User: The target is the probable septum site-determining protein MinC from Blochmanniella floridana: MLESVSVDLQGNNFTLLVIQTHTTCTSQIQLELTQKIKNSPSFFSNNTPVVINVENINHHDDWFNLYQTISNIGLFIIGVCCCYNKKLKNIITQSGLPILTKGNIIKSHKNTIKTNYTKPTFDDKTNAISKTQTIHTPIRSGQRIYARNRDLIIISNVSSGAEVIADGNIHIYGSVRGRVLAGASGCEQSQIFCTKLSPELISIGGYYWLNDQIPPEFLGKSARFYLQNHTLIIQHIS

The starting design is a 64-residue minibinder: GEEERRAIRRNMRRYALHIRRQEARAAGLTVEEADARGPITAEELRELIRRYPEQFAVFLALLQ

Structure prediction before any mutation:
Amino acid sequence: MLESVSVDLQGNNFTLLVIQTHTTCTSQIQLELTQKIKNSPSFFSNNTPVVINVENINHHDDWFNLYQTISNIGLFIIGVCCCYNKKLKNIITQSGLPILTKGNIIKSHKNTIKTNYTKPTFDDKTNAISKTQTIHTPIRSGQRIYARNRDLIIISNVSSGAEVIADGNIHIYGSVRGRVLAGASGCEQSQIFCTKLSPELISIGGYYWLNDQIPPEFLGKSARFYLQNHTLIIQHIS
Amino acid sequence: GEEERRAIRRNMRRYALHIRRQEARAAGLTVEEADARGPITAEELRELIRRYPEQFAVFLALLQ
């Protein structure tokens, strides 16, 4: 029995990446996608599901070559959209991919994670990278910072009673006395780095330690937190 | 339609197998060794969804 029904999927907890090509030149596509992956490693992992927008492609283009080029880069193609050419539709359907409607894609976007369109040509410069948020001022008691869909860098202190949250990694170059929650949308690969650790709470992906679970040898020290097998791991950073 | 839904469900299991293979490679195993574990079970799929919630959420949203 699949237990996935316990996960709320009303479009609140995902980002759908859509790749649109303006060319079928596979060497150009490979160069541009490789560069985008290099520039956004947290967003473009080897396991990232993508949809290909084929509105600019017809049945004379080499669909198999395009498919293989994108797949070999490390993205996982889950379907295509905007396929209006009947002959192309047949070719794509024979490869086993679903043709997704715009309504399905729009419903998945609602109220949560932005979508979903990455132009694969070099001249677009449009990318899906969420820029890291950097804060240079102290985070004081009662304040709450949430860096949605991005990493958070704090070059200052996080006071007792303060809360700093990010969907990505968190770096704190200062004293950490409050609560720090990385991977808040569920990303277990997020990490926390700090230079002077004395927290109320540390969390990654929903797994957490309270102050009394911090080994005493780490208090007041630099520390790195990450998850391994659903267990928080703490390491010194010299 | 129903054909789209079936294809999306099939792709969800294909994606789960892809993840298993990637994790196996990172652990120094071959694809053949990963495939030898048999079909993706419901328990393994649930665990993979837990580790990759954003990626799997895409499939379930598309099934609605």

How does it sit on the target?

Reply: This helical binder has no reliable placement, so its contacts cannot be assigned. All structures and binding effects discussed here are computed rather than measured. Each mutant is compared with the running best, initially the starting design.

User: What does E4Y do in the binder's first helix?

Reply: E4Y is predicted to be neutral and is not kept. An acidic side chain becomes aromatic, and the placement remains uncertain.

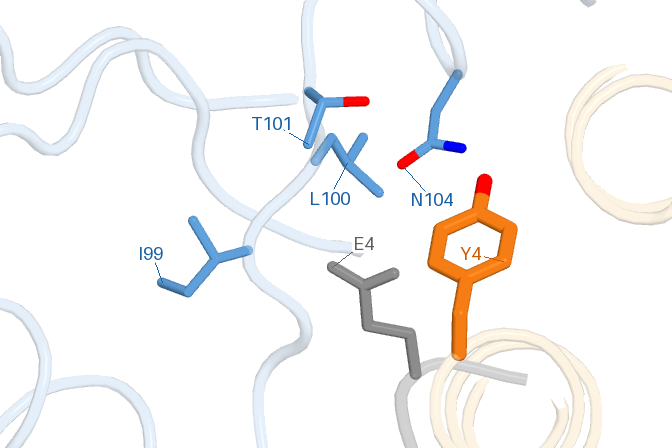
E4Y, with the old side chain gray, the new one orange, and target I99, L100, T101 and N104 blue. These views use one predicted model apiece and draw its polar contacts as dashes; some don't hold up in repeat predictions, and the text doesn't count them.

User: And H18I, in the same helix?

Reply: H18I is predicted to impair binding. It trades a polar ring for a branched hydrocarbon, but neither version is placed well enough to show why that matters.

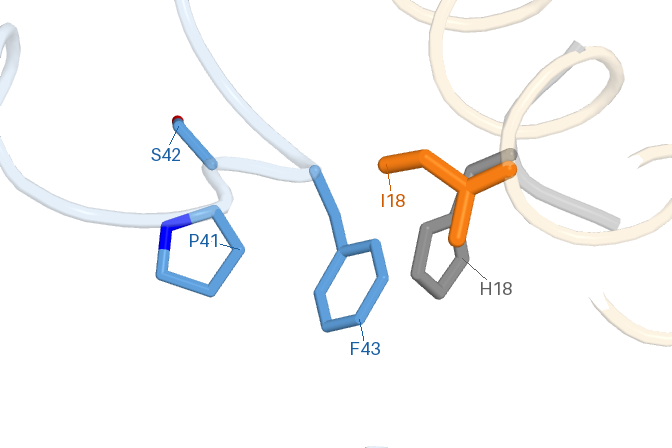
H18I with target P41, S42 and F43, the old binder overlaid on the new pose.

User: What about A57I with V58M, in helix 4?

Reply: The pair is computed to be unfavorable. Both hydrophobic side chains grow, but there are no dependable contacts to interpret, and neither substitution can be blamed individually.

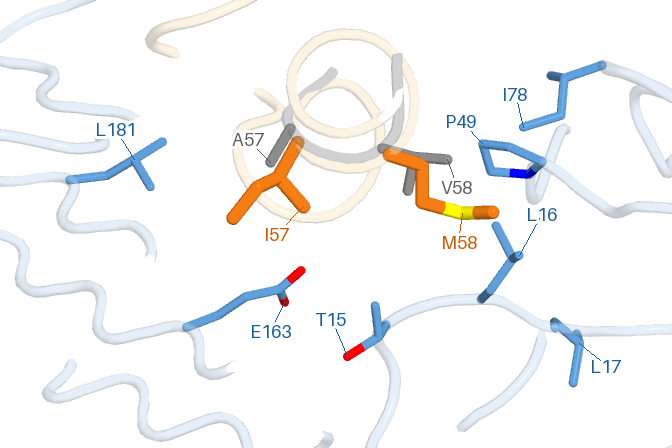
A57I and V58M with target residues including L16, P49 and I78, the old binder overlaid on the new pose.

User: Y15F in helix 1, together with A42E in helix 3?

Reply: Together they are predicted to be harmless, though they are not carried forward. Position 15 loses its hydroxyl and position 42 gains a negative charge, with the pose still unresolved.

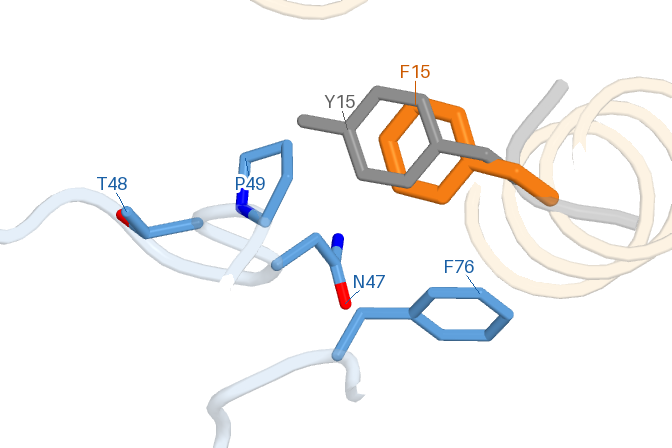
Y15F with target N47, T48, P49 and F76.

User: How does Y15S fare?

Reply: Y15S is predicted to be deleterious. Serine offers a hydroxyl without the ring, so the ring may be the useful part, although no trustworthy pose supports that inference.

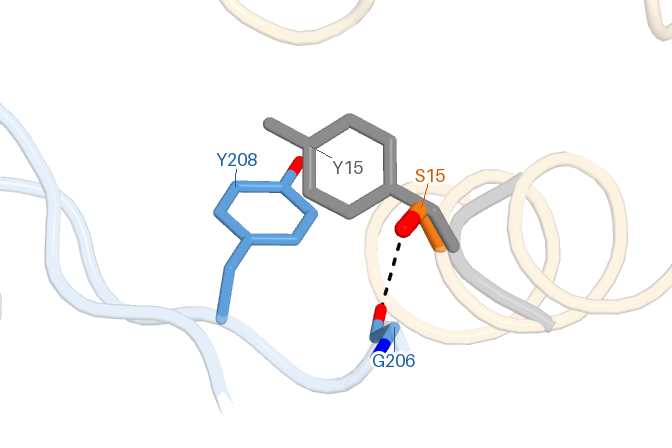
Y15S with target G206 and Y208, the old binder overlaid on the new pose.

User: And P53H, in helix 4?

Reply: P53H is computed to be neutral, so proline stays. Histidine relaxes a backbone constraint and adds a polar ring without settling the binder's placement.

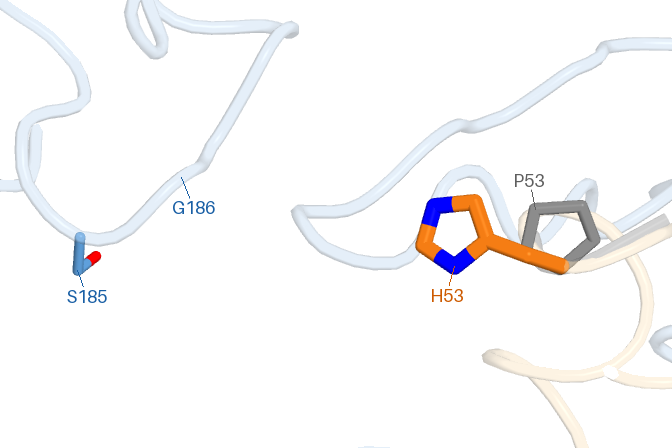
P53H with target S185 and G186.

User: What does Y15V do?

Reply: Y15V is predicted to be harmful. Contacts remain uncertain, but valine and serine both fall short while the mutant containing phenylalanine holds level, suggesting that position 15 prefers a large aromatic side chain.

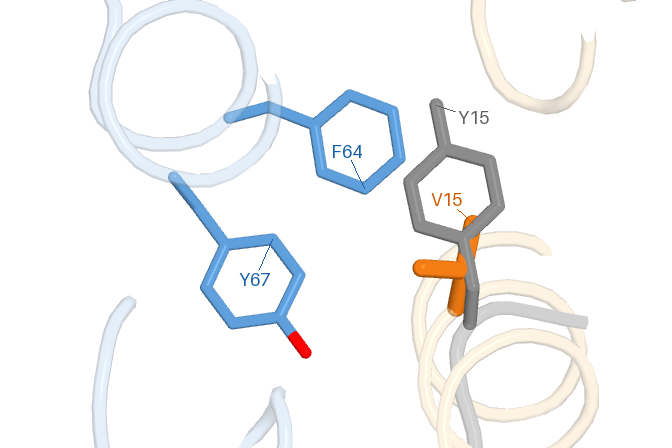
Y15V with target F64 and Y67, the old binder overlaid on the new pose.

User: What about V58T, in helix 4?

Reply: V58T is computed to be unfavorable. Threonine has valine's shape with a hydroxyl replacing a methyl, so added polarity may be the cost, though there is no firm pose to check.

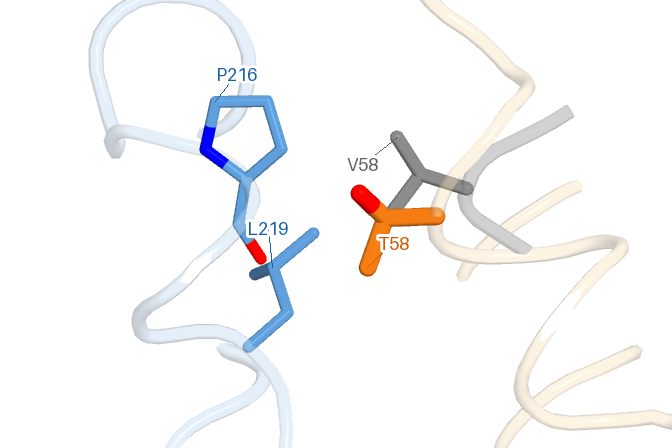
V58T with target P216 and L219, the old binder overlaid on the new pose.

User: And I19M, in helix 1?

Reply: I19M is predicted to improve binding and becomes the running best. The binder now adopts a credible pose, with its M19 against target N47. A flexible, unbranched side chain may fit this loop more easily, but isoleucine's earlier contacts are unknown.

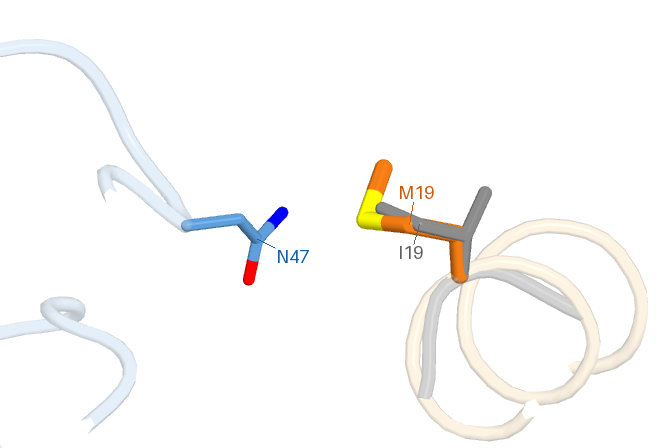
I19M with target N47, the old binder overlaid on the new pose.

User: How does F59Y, in helix 4, compare with that?

Reply: F59Y is predicted to be deleterious. Binder F59 rests against target I78, and with tyrosine the pose becomes uncertain. A hydroxyl may be poorly accommodated at this hydrophobic contact, since burying one without a partner is costly.

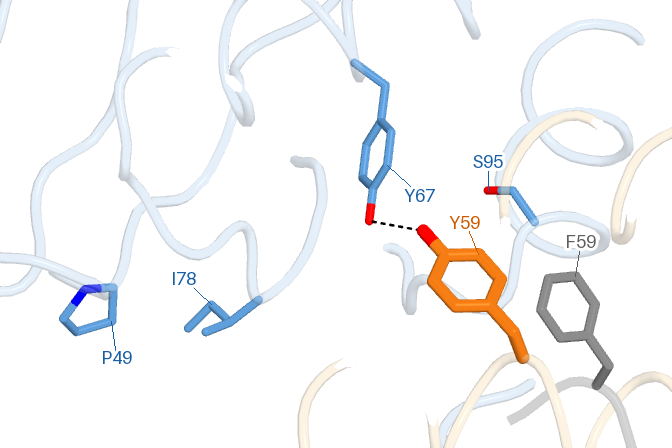
F59Y with target P49, Y67, I78 and S95.

User: What about H18F, in helix 1?

Reply: H18F is predicted to impair binding here. Binder H18 hydrogen-bonds to target N47 and lies against both N47 and F76, whereas the mutant cannot be placed reliably. Phenylalanine's side chain cannot make that bond, which may matter in this background.

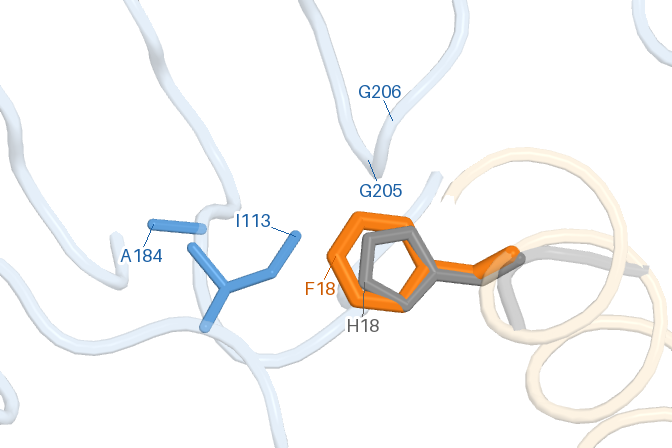
H18F with target I113, A184, G205 and G206, the old binder overlaid on the new pose.

User: And H18F combined with M19I?

Reply: This combination is computed to be unfavorable, so H18 and M19 stay. Both touch target N47, and replacing them leaves the pose unresolved. Restoring isoleucine does not rescue F18 in this sequence.

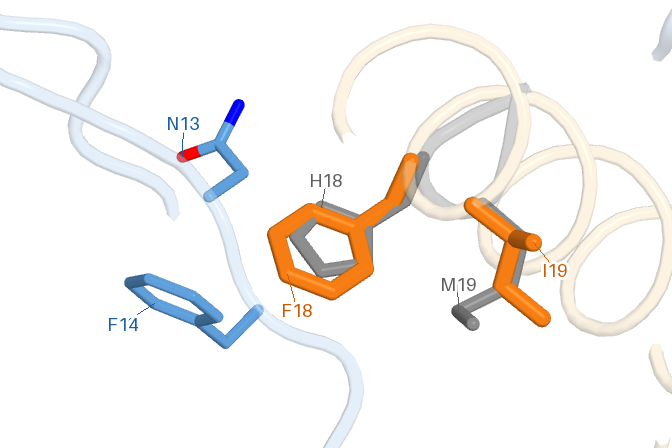
H18F and M19I with target N13 and F14, the old binder overlaid on the new pose.

User: What does V58M do by itself?

Reply: V58M is predicted to be neutral and is not adopted. Binder V58 sits against target F14 and L16, while the methionine version has no dependable placement. Retained hydrophobic character might account for the tolerance, but the contacts do not explain it.

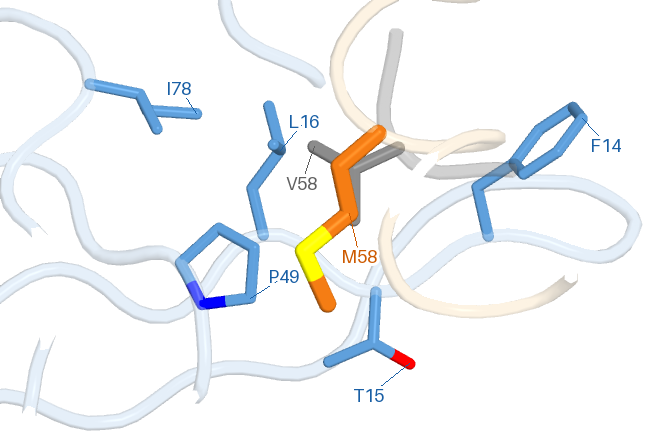
V58M with target F14, T15, L16, P49 and I78.

User: And L62W, near the end of helix 4?

Reply: L62W is computed to be neutral, leaving the running best unchanged. Binder L62 only grazes target L16 and I78. Tryptophan presses against those and target V51, L100 and N104, and hydrogen-bonds to S108 and the N104 backbone.

The pose also shifts. Binder A61 leaves target F14 to touch target N111 and form a backbone hydrogen bond, while binder R5 approaches the similarly charged target K107. That repulsion and the lost contact may offset the added packing.

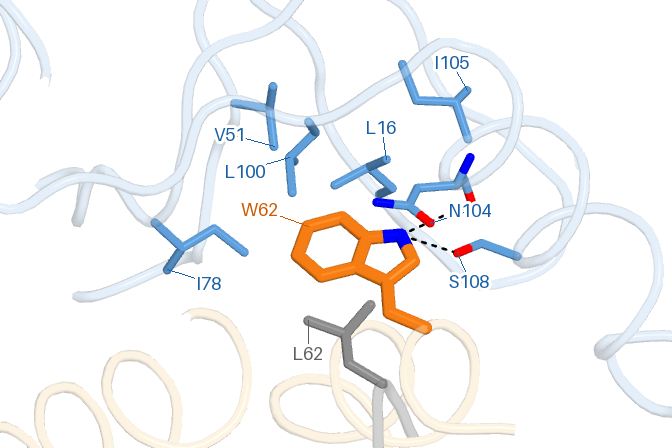
L62W with target residues including L16, I78, L100, N104 and S108.

User: What about I8V with N11Y, in helix 1?

Reply: The two together are predicted to be harmful. Beforehand, binder I8 touches target L100, while binder N11 hydrogen-bonds to the target's I78 backbone and contacts I78 and P98. Afterward the placement is uncertain. Either a shorter hydrophobic side chain or a bulky ring replacing the amide could be responsible.

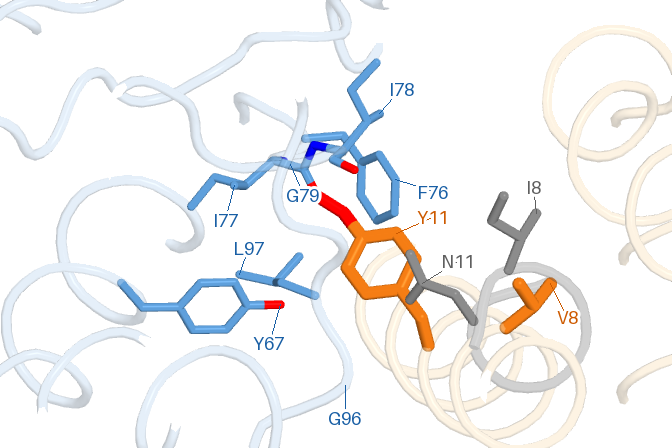
I8V and N11Y with target residues including F76, I77, I78 and G96.

User: How does N11Q fare?

Reply: N11Q is predicted to be strongly beneficial and joins M19 in the running best. Glutamine keeps the hydrogen bond to the target's I78 backbone and the packing against I78 and P98. Elsewhere, binder E4 gains a hydrogen bond to target T101.

An extra methylene may let the amide reach the backbone with better geometry and seat the helix more comfortably. That is an inference, since position 11 has the same partners as before.

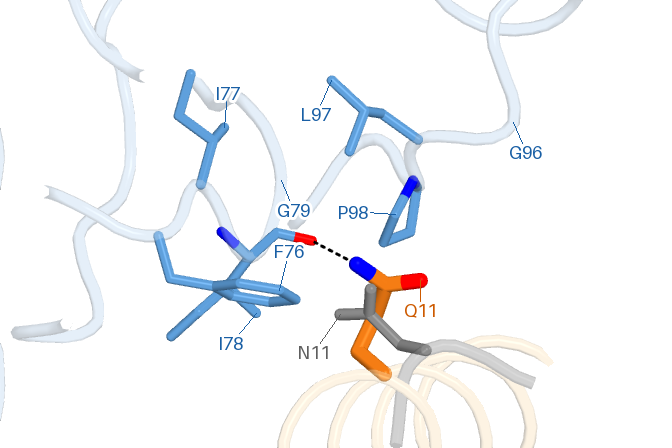
N11Q with target residues including I77, I78 and P98.

User: What do H18F and M19I do with Q11 present?

Reply: The pair is now predicted to be helpful and is carried forward. Binder F18 gives up histidine's hydrogen bond but still contacts target N47 and F76, and binder I19 still meets target N47. As the pose shifts, binder I8 gains target P98, binder F59 gains target F76, and binder Q55 hydrogen-bonds to the target's N46 backbone. Binder E4 loses its contact with target L100.

The same pair is computed to be unfavorable with N11, so Q11 may anchor the helix well enough to make histidine's bond dispensable. Neither substitution is isolated in this background, so the credit belongs to the pair.

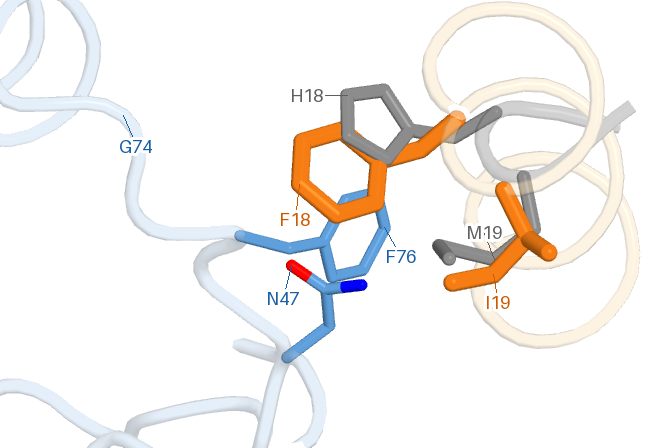
H18F and M19I with target N47, G74 and F76.

User: Which design is best overall?

Reply: It is this sequence: GEEERRAIRRQMRRYALFIRRQEARAAGLTVEEADARGPITAEELRELIRRYPEQFAVFLALLQ

It differs from the start by N11Q and H18F, with position 19 back to isoleucine. Its predicted binding is far better than the starting design's, although the modelled interface is only moderately confident.

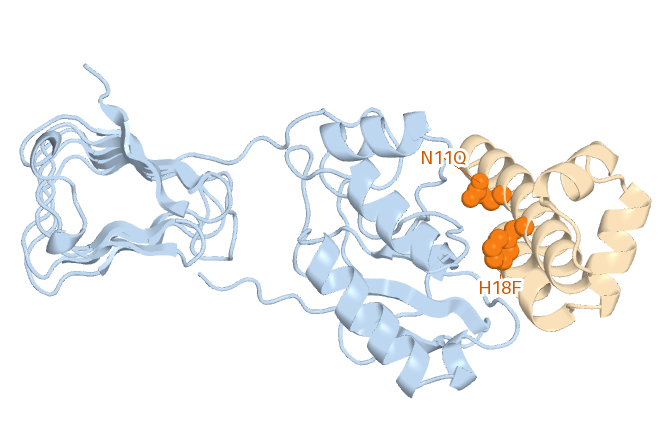
The final complex, with the target pale blue, the binder pale orange, and side chains that differ from the start as orange spheres.

User: What does this target want from a binder?

Reply: The predictions favor hydrophobic packing from helices 1 and 4, accompanied by hydrogen bonds to the target's backbone. The clearest preference is for glutamine at binder position 11, which reaches the backbone of target I77 and I78 in the final model. Binder E4, R10 and Q55 add bonds to the backbone of target T101, G96 and N46, respectively, though their individual value is not established.

Aromatic rings suit binder positions 15, 18 and 59, which gather around target F76, with Y15 and F59 also covering target P49. Among the aliphatic residues, binder A7 and I8 meet target P98, binder I8 and L62 meet target L100, and binder I19 meets target N47.

The predictions argue against small side chains at 15, isoleucine at 18, added hydroxyls at 58 or 59, and the pairs I8V with N11Y and A57I with V58M. Tryptophan at 62 adds contacts without a predicted gain. F18 with I19 is favored only alongside Q11, so those residues are best kept together.